# A minibinder for a Streptomyces tetratricopeptide repeat protein

The starting design was a 70-residue helical minibinder that lay against a largely helical patch of a tetratricopeptide repeat protein from Streptomyces. All structures and outcomes here were predicted computationally, and none was measured in an experiment.

Target sequence, possibly one domain of the protein: MPHYVQVLGPDHPDTLSTRHSLGRWRGEAGDAQGAAETLAELVPHFLRVLGPDHPDTLSTRRNHARWRGEAGDAQGAA

Starting binder: SEEEEIISPRVKKVVVSEFSKEIEESKDPKVRELRERFLEEAKKITSVDELITAQVKFRRAVKEERAASS

The two are predicted to dock like this:
């Protein structure tokens, strides 16, 4: 069990926000695929904990789409 | 596992750059000092688990400082 889960729990909003930042940092570091995967794992947690209309949920979904597109979803670009 | 995942050097550079910009933009000296302490810790941290843990604790410390200041 990761230490941060012991501090606040895996679903605490601050835990989710920090893990979202990790995904964004990975994308900015040039790992668009890793960023997309990280954020894809987080979206269901944000939906469950904060709801579909919460600003942090929307931001996470937007960033997931951004990094998925940058990872080269060429099939959708035609 | 997340406990064993190592922060890549490129990710660490992004984190350091982002926090350096936030420190420059801070107008509250108490919050700036907290950010500076976190940045120095982030430079030493090697695992993803440690980084997330430190960031969560730092965010709480900033919230407490702002509540006490106002």
């Amino acid at each position: 069990m990761p230490h941060y889960v012991q501090v606040l729990g895996p679903d605490h909003p601050d835990t989710l926000s920090t893990r979202h930042s990790l995904g964004r940092w990975r994308g900015e570091a040039g790992d668009a695929q890793g960023a997309a995967e990280t954020l894809a794992e987080l979206v269901p947690h944000f939906l469950r904990v904060l709801g579909p209309d919460h600003p942090d949920t929307l931001s996470t979904r937007r960033n997931h789409a951004r990094w998925r597109g940058e990872a080269g979803d060429a099939q959708g670009a035609a | 596992s997340e406990e064993e995942e190592i922060i890549s050097p490129r990710v660490k550079k992004v984190v350091v750059s982002e926090f350096s910009k936030e420190i420059e933009e801070s107008k509250d000296p108490k919050v700036r000092e907290l950010r500076e302490r976190f940045l120095e810790e982030a430079k030493k941290i090697t695992s993803v688990d440690e980084l997330i843990t430190a960031q969560v604790k730092f965010r709480r410390a900033v919230k407490e400082e702002r509540a006490a200041s106002s």

Binder helix 1 placed R10, V11, V14, V15, E18 and F19 against the target stretch from R24 to A29, centred on W25. Helix 3 held the backbone near the target's N-terminus through D49 and T53, covered target L8, T18 and L22 with I52 and V56, and formed salt bridges to target D14 through R59 and K63. The binder's acidic N-terminal loop reached target M1, P2, Y4, R19 and R26.

A script chose the edits. Each candidate was built on, and compared with, the best design so far, called the baseline. Edits always refer to binder positions.

## The N-terminal loop and the two contacting helices

E3F+R10W scored far below the starting design. Binder E3 had hydrogen-bonded to the backbone of target M1 and touched P2, while binder R10 had rested on target A29. With both charged residues replaced by bulky aromatics, the binder could not be placed reliably, so there were no new contacts to interpret. Neither edit could be blamed individually.

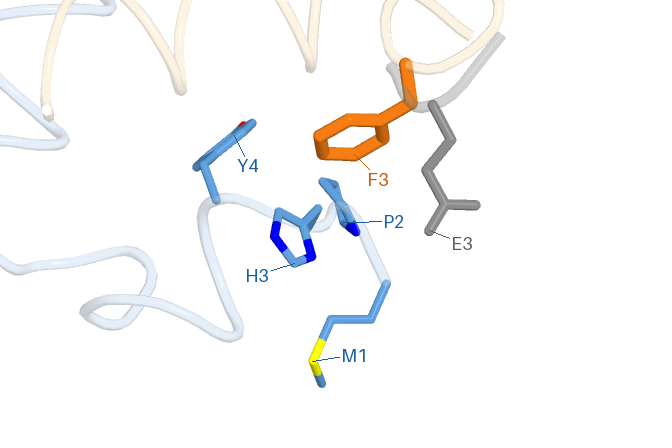
E3F near target M1, P2, H3 and Y4, with the candidate laid onto the baseline pose, the old side chain in gray, the new one in orange and target residues in blue. Here and below, any dashes link polar atoms that lie close in one sampled model; a bond that most other predictions lack is treated as absent in the text.

K57R brought a large predicted loss. The helix 3 lysine had leaned on target V7, whereas arginine found no lasting partner, and the hydrogen bond from binder E18 to target W25 also disappeared. Since the charge was unchanged, the broader arginine head may have been harder to accommodate beside V7.

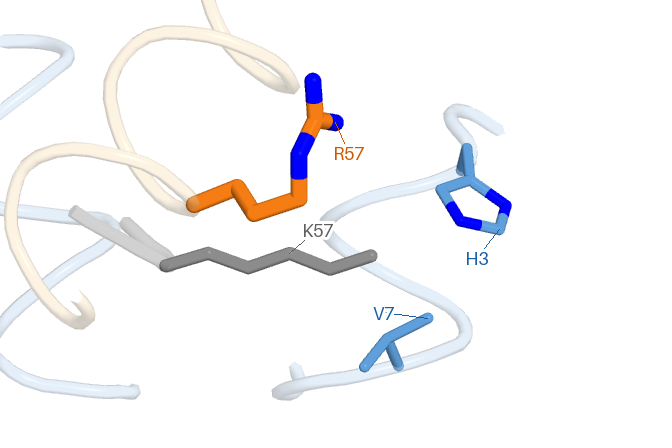
K57R beside target H3 and V7.

I52L scored about level with the baseline and was not kept. In the middle of the helix 3 interface, isoleucine had touched target Y4, T18, R19 and L22, while leucine reached only T18 and L22. Binder V56 picked up target Y4, and binder F19 and K57 lost their contacts. A hydrophobic residue of the same size seemed to redistribute the packing without improving it.

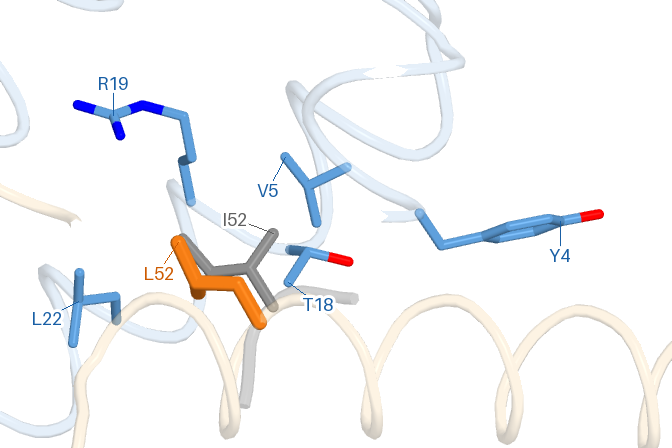
I52L among target Y4, T18, R19 and L22.

With E3L, the modelled interaction got weaker. Leucine made no stable contact where the loop glutamate had touched target M1 and P2 and hydrogen-bonded to the M1 backbone. A hydrocarbon side chain cannot accept that bond, which plausibly accounted for part of the loss.

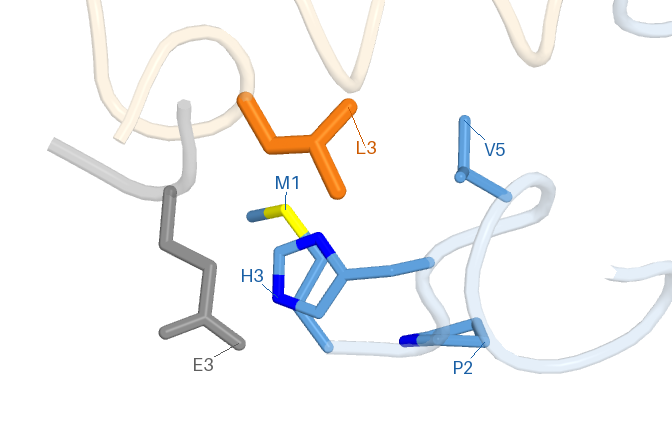
E3L near target M1, P2, H3 and V5.

## Along helix 3

V48D was computed to be unfavorable. Valine had only grazed target L22 and R26, while aspartate sat against L22 and formed a salt bridge with R26. However, binder E2 lost its bonds to target Y4 and R19, and binder D49 left target P2. Those losses, or the cost of putting a charge against a leucine, may have outweighed the new ion pair.

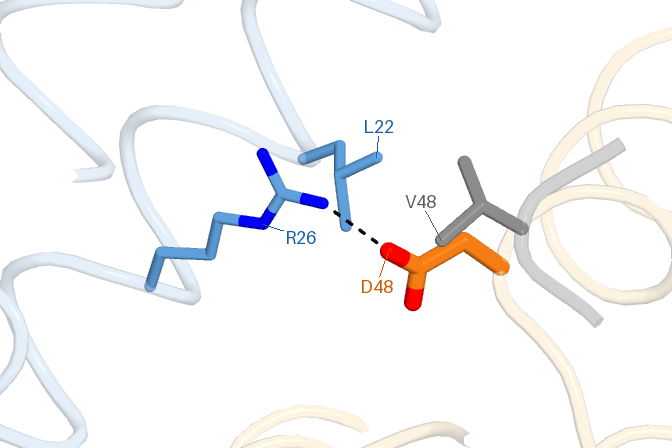
V48D with target L22 and R26.

K63W was far inferior by the score. Lysine had formed a salt bridge with target D14, and the tryptophan candidate had no dependable bound position. A large neutral ring probably made a poor substitute for a flexible positive charge at this acidic edge of the site.

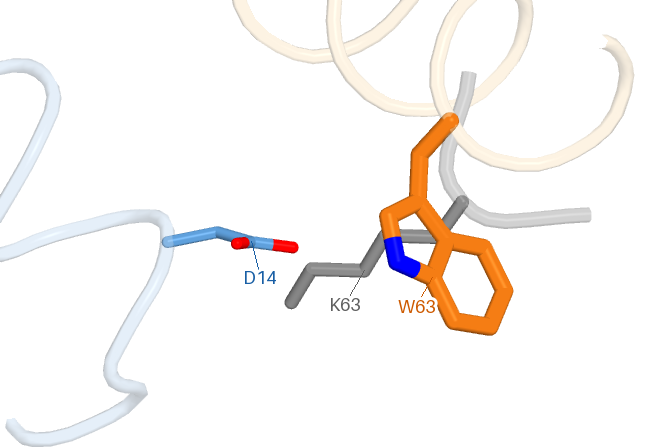
K63W and target D14.

V48A scored below the baseline. Like valine, alanine only brushed target L22 and R26, so the local contacts did not explain the result. Farther away, binder E2 lost its hydrogen bond to target Y4, and binder E18 no longer lay against target W25. The starting design remained the baseline.

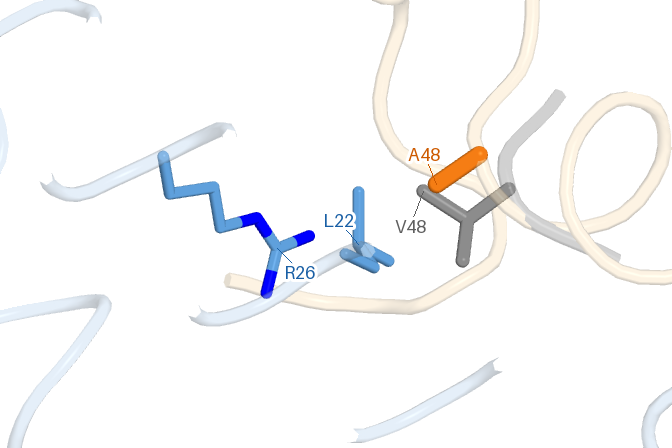
V48A next to target L22 and R26.

Q55H+R60A produced a predicted gain and became the baseline. Glutamine had simply touched target T18, but histidine also hydrogen-bonded to it and reached target W25. Alanine gave up the arginine's contact with target L8, and binder E18 and F19 stopped packing against W25.

A ring that can both form hydrogen bonds and pack against an aromatic is a reasonable match for a site between threonine and tryptophan. The edits were never tested apart, though, so the gain belonged to the pair, and both were carried forward.

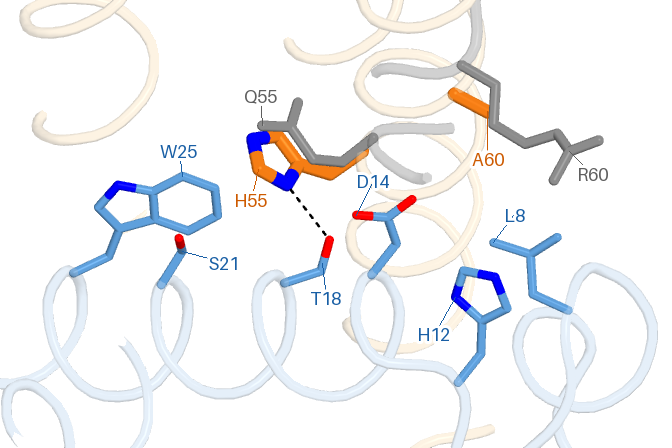
Q55H+R60A with target L8, D14, T18 and W25 among the residues drawn.

E2F+R59L left the score essentially unchanged and was set aside. In the loop, phenylalanine touched target P2 in place of the glutamate's hydrogen bond to target Y4 and salt bridge to R19. On helix 3, leucine lay against target D14, where arginine had made a salt bridge. Either these polar contacts mattered little or the changes offset each other.

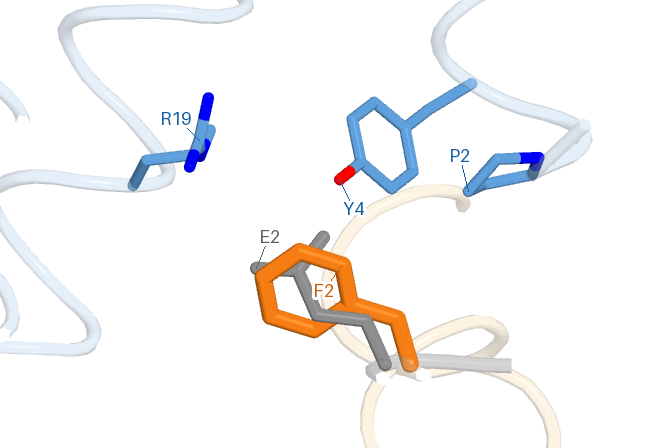
E2F near target P2, Y4 and R19.

V56T made the modelled interaction much weaker. Valine had nestled among target V7, L8 and T18. Threonine kept L8, touched target D14 and hydrogen-bonded to T18, but it lost V7 and the binder moved on the target. The two side chains are almost the same shape, which suggested that a hydroxyl suited this largely nonpolar spot poorly, even with a bonding partner available.

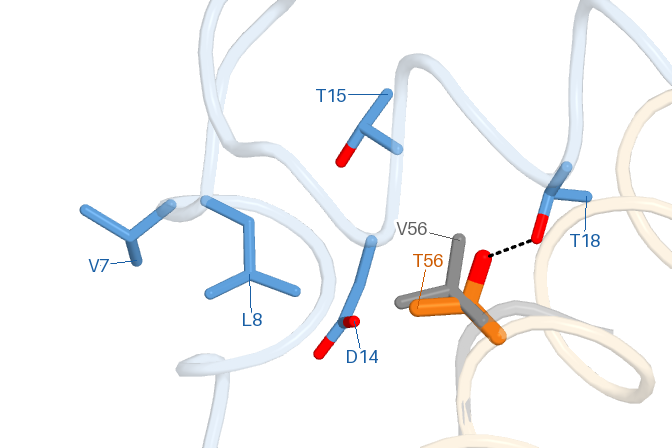
V56T among target V7, L8, D14, T15 and T18.

## Helix 1 and the flanks of the interface

S17R+E36K made no appreciable difference to the score and was not retained. Neither position 17 in helix 1 nor position 36 in helix 2 engaged the target consistently, before or after. Adding positive charge away from the contact surface appeared to do little.

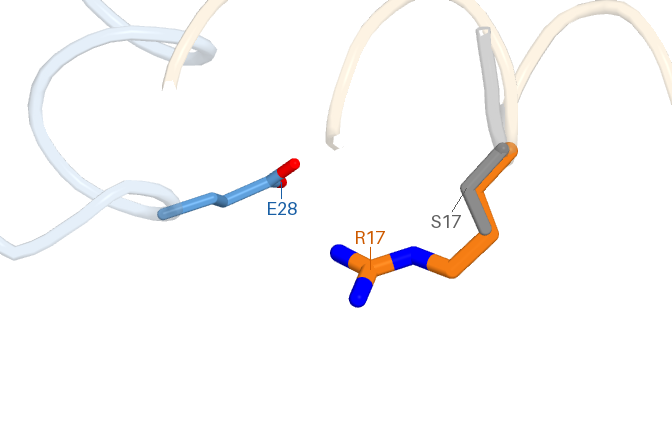
S17R shown with target E28.

V14S+R59L was computed to be strongly unfavorable. The helix 1 valine had covered target W25, E28 and A29, whereas serine offered only a hydrogen bond to E28. Leucine again replaced the salt bridge to target D14 with simple packing, and binder D49 and T53 lost their bonds to the backbone of target Y4. Because R59L had been tolerated alongside E2F, lost hydrophobic cover at position 14 was the likelier cause, although V14S was not tested alone.

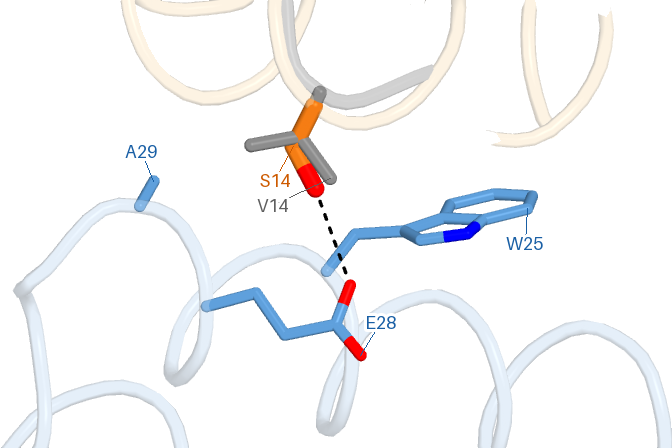
V14S facing target W25, E28 and A29.

A large predicted loss followed K57Y. Tyrosine did not keep the lysine's contact with target V7 or settle on another partner. The binder shifted, gaining helix 1 contacts while its loop residue E2 let go of target Y4 and R19. Together with K57R, this suggested that the slender lysine chain fitted here better than a bulkier group, charged or not.

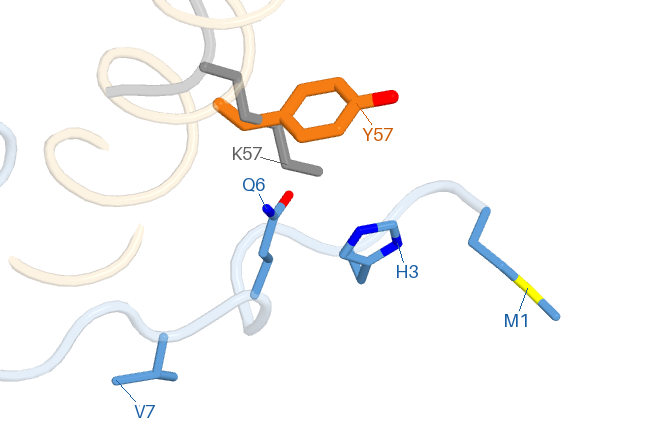
K57Y near target M1, H3, Q6 and V7.

V56K+K63Y scored far below the baseline. No reliable complex emerged to compare with the old contacts, those of binder V56 with target V7, L8 and T18 and of binder K63 with target D14. One edit put a charge at a nonpolar patch and the other removed a charge from a salt bridge, so either could have been responsible.

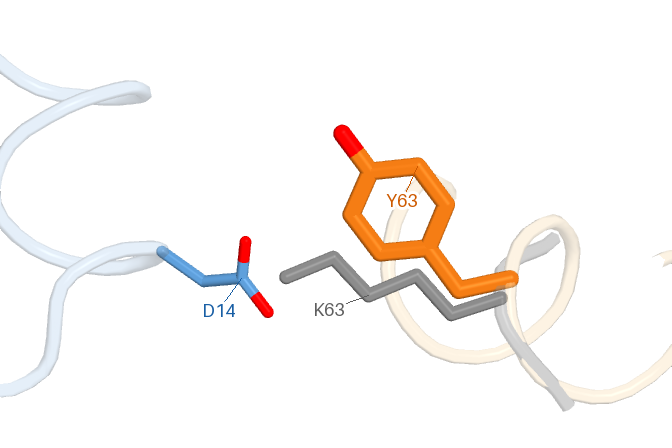
K63Y near target D14, with the candidate laid onto the baseline pose.

V11F proved much inferior by the score. The helix 1 valine had touched target R26, and phenylalanine spread over L22, W25, R26 and A29. Yet binder L51 lost target W25, binder D49 lost some of its hold on target H3 and Y4, and binder E5 came close to the like-charged target D31. The ring may have won its extra contacts by disturbing the fit of helix 3.

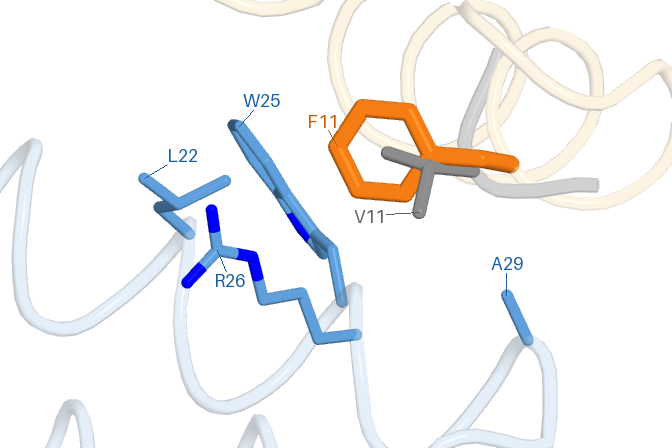
V11F against target L22, W25, R26 and A29.

## Helix 3 over target Y4 and T18

I52L, this time made on the Q55H+R60A baseline, gave a large predicted gain and was carried forward. Leucine kept the isoleucine's contacts with target Y4, T18 and L22 and dropped R19. Binder V56 additionally reached target D14, while binder E2 lost its salt bridge to target R19.

On the starting design, the same edit had been neutral and leucine had not reached target Y4. Binder H55 sat about one helical turn away and shared target T18, so it may have changed the space available to leucine. The comparison showed that the benefit depended on the earlier pair of edits, but it did not establish why.

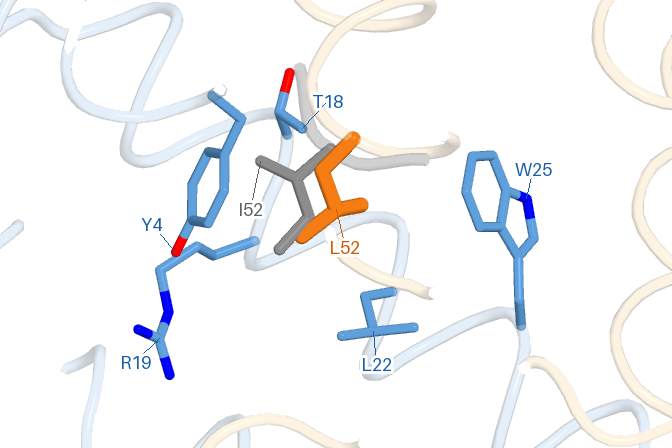
I52L with target Y4, T18, R19, L22 and W25.

Against this new baseline, H55M+K63Y greatly weakened the modelled interaction. Methionine touched target T18, L22 and W25 but lacked the histidine's hydrogen bond to T18. Tyrosine made no lasting contact where lysine had paired with target D14. The binder also moved, taking its V11 and V14 off target W25. The loss of either polar contact could have loosened its placement.

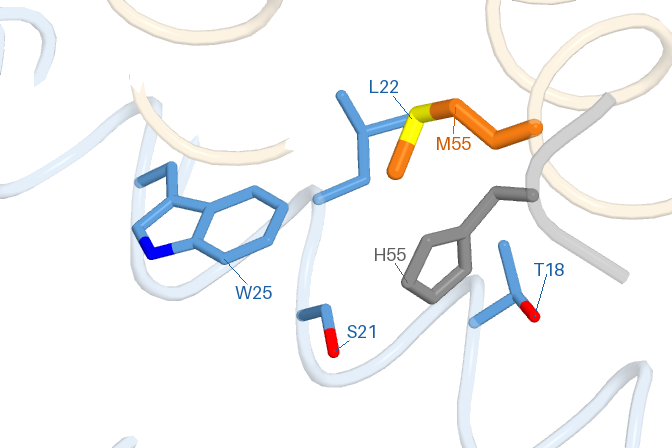
H55M among target T18, S21, L22 and W25.

D49Y+H55V was computed to be highly unfavorable. Aspartate had lain against target P2 and H3, hydrogen-bonding to H3 and to the backbone of both H3 and Y4, whereas tyrosine merely skimmed target Q6. Valine still touched target T18 but lost the histidine's hydrogen bond and its reach to W25. The binder shifted, plausibly because two sets of directional bonds had gone at once, and the share of each edit remained unknown.

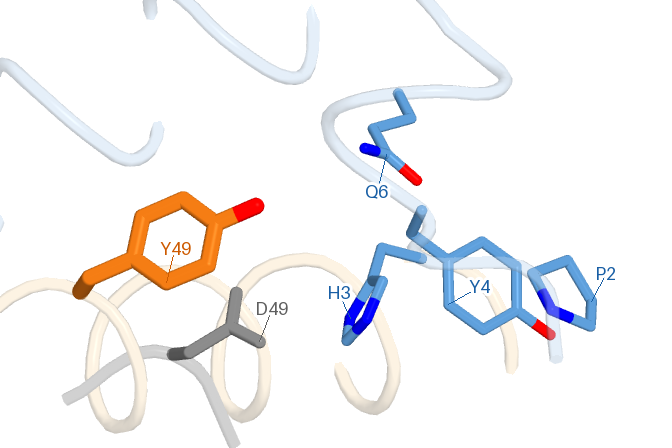
D49Y near target P2, H3, Y4 and Q6.

## The interface as a whole

The best design overall carried I52L+Q55H+R60A. It scored far above the starting design, and its interface was predicted with confidence.

Final binder: SEEEEIISPRVKKVVVSEFSKEIEESKDPKVRELRERFLEEAKKITSVDELLTAHVKFRAAVKEERAASS

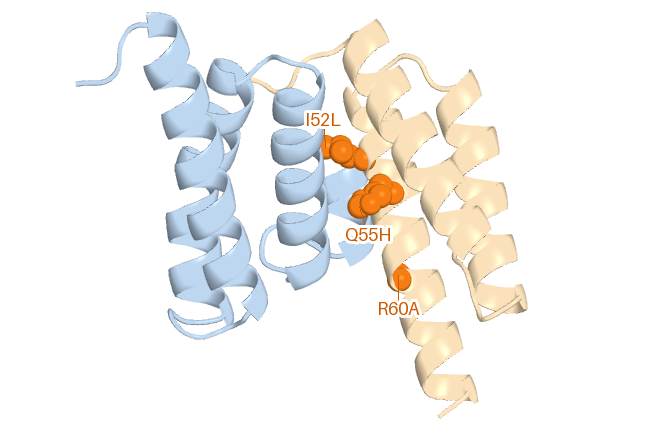
The final complex, with the target in pale blue, the binder in pale orange and the side chains changed by I52L+Q55H+R60A as orange spheres.

The predictions favored a compact hydrophobic centre on helix 3, with leucine at binder position 52 over target Y4, T18 and L22, and valine at 56 against target V7 and L8. Histidine at 55 linked target T18 and W25, and leucine at 52 was preferred only once Q55H+R60A was present. On helix 1, small nonpolar side chains were favored around target W25, with valines at 11, 14 and 15, although position 15 was never varied.

At the edges, the favored design kept aspartate at 49 and threonine at 53 to hydrogen-bond to the target's N-terminal backbone, lysine at 57 along target V7, and lysine at 63 opposite target D14. Valine at 48 scored above both alanine and aspartate. Binder positions 2 and 59, and 17 and 36, tolerated the paired edits tried.

The predictions argued against aromatics at 11, 57 or 63, arginine at 57, leucine at 3, and polar residues at 56 and probably 14. An added salt bridge, hydrogen bond or patch of packing did not by itself mean a predicted gain, and an edit that was neutral on one baseline could be valuable on another.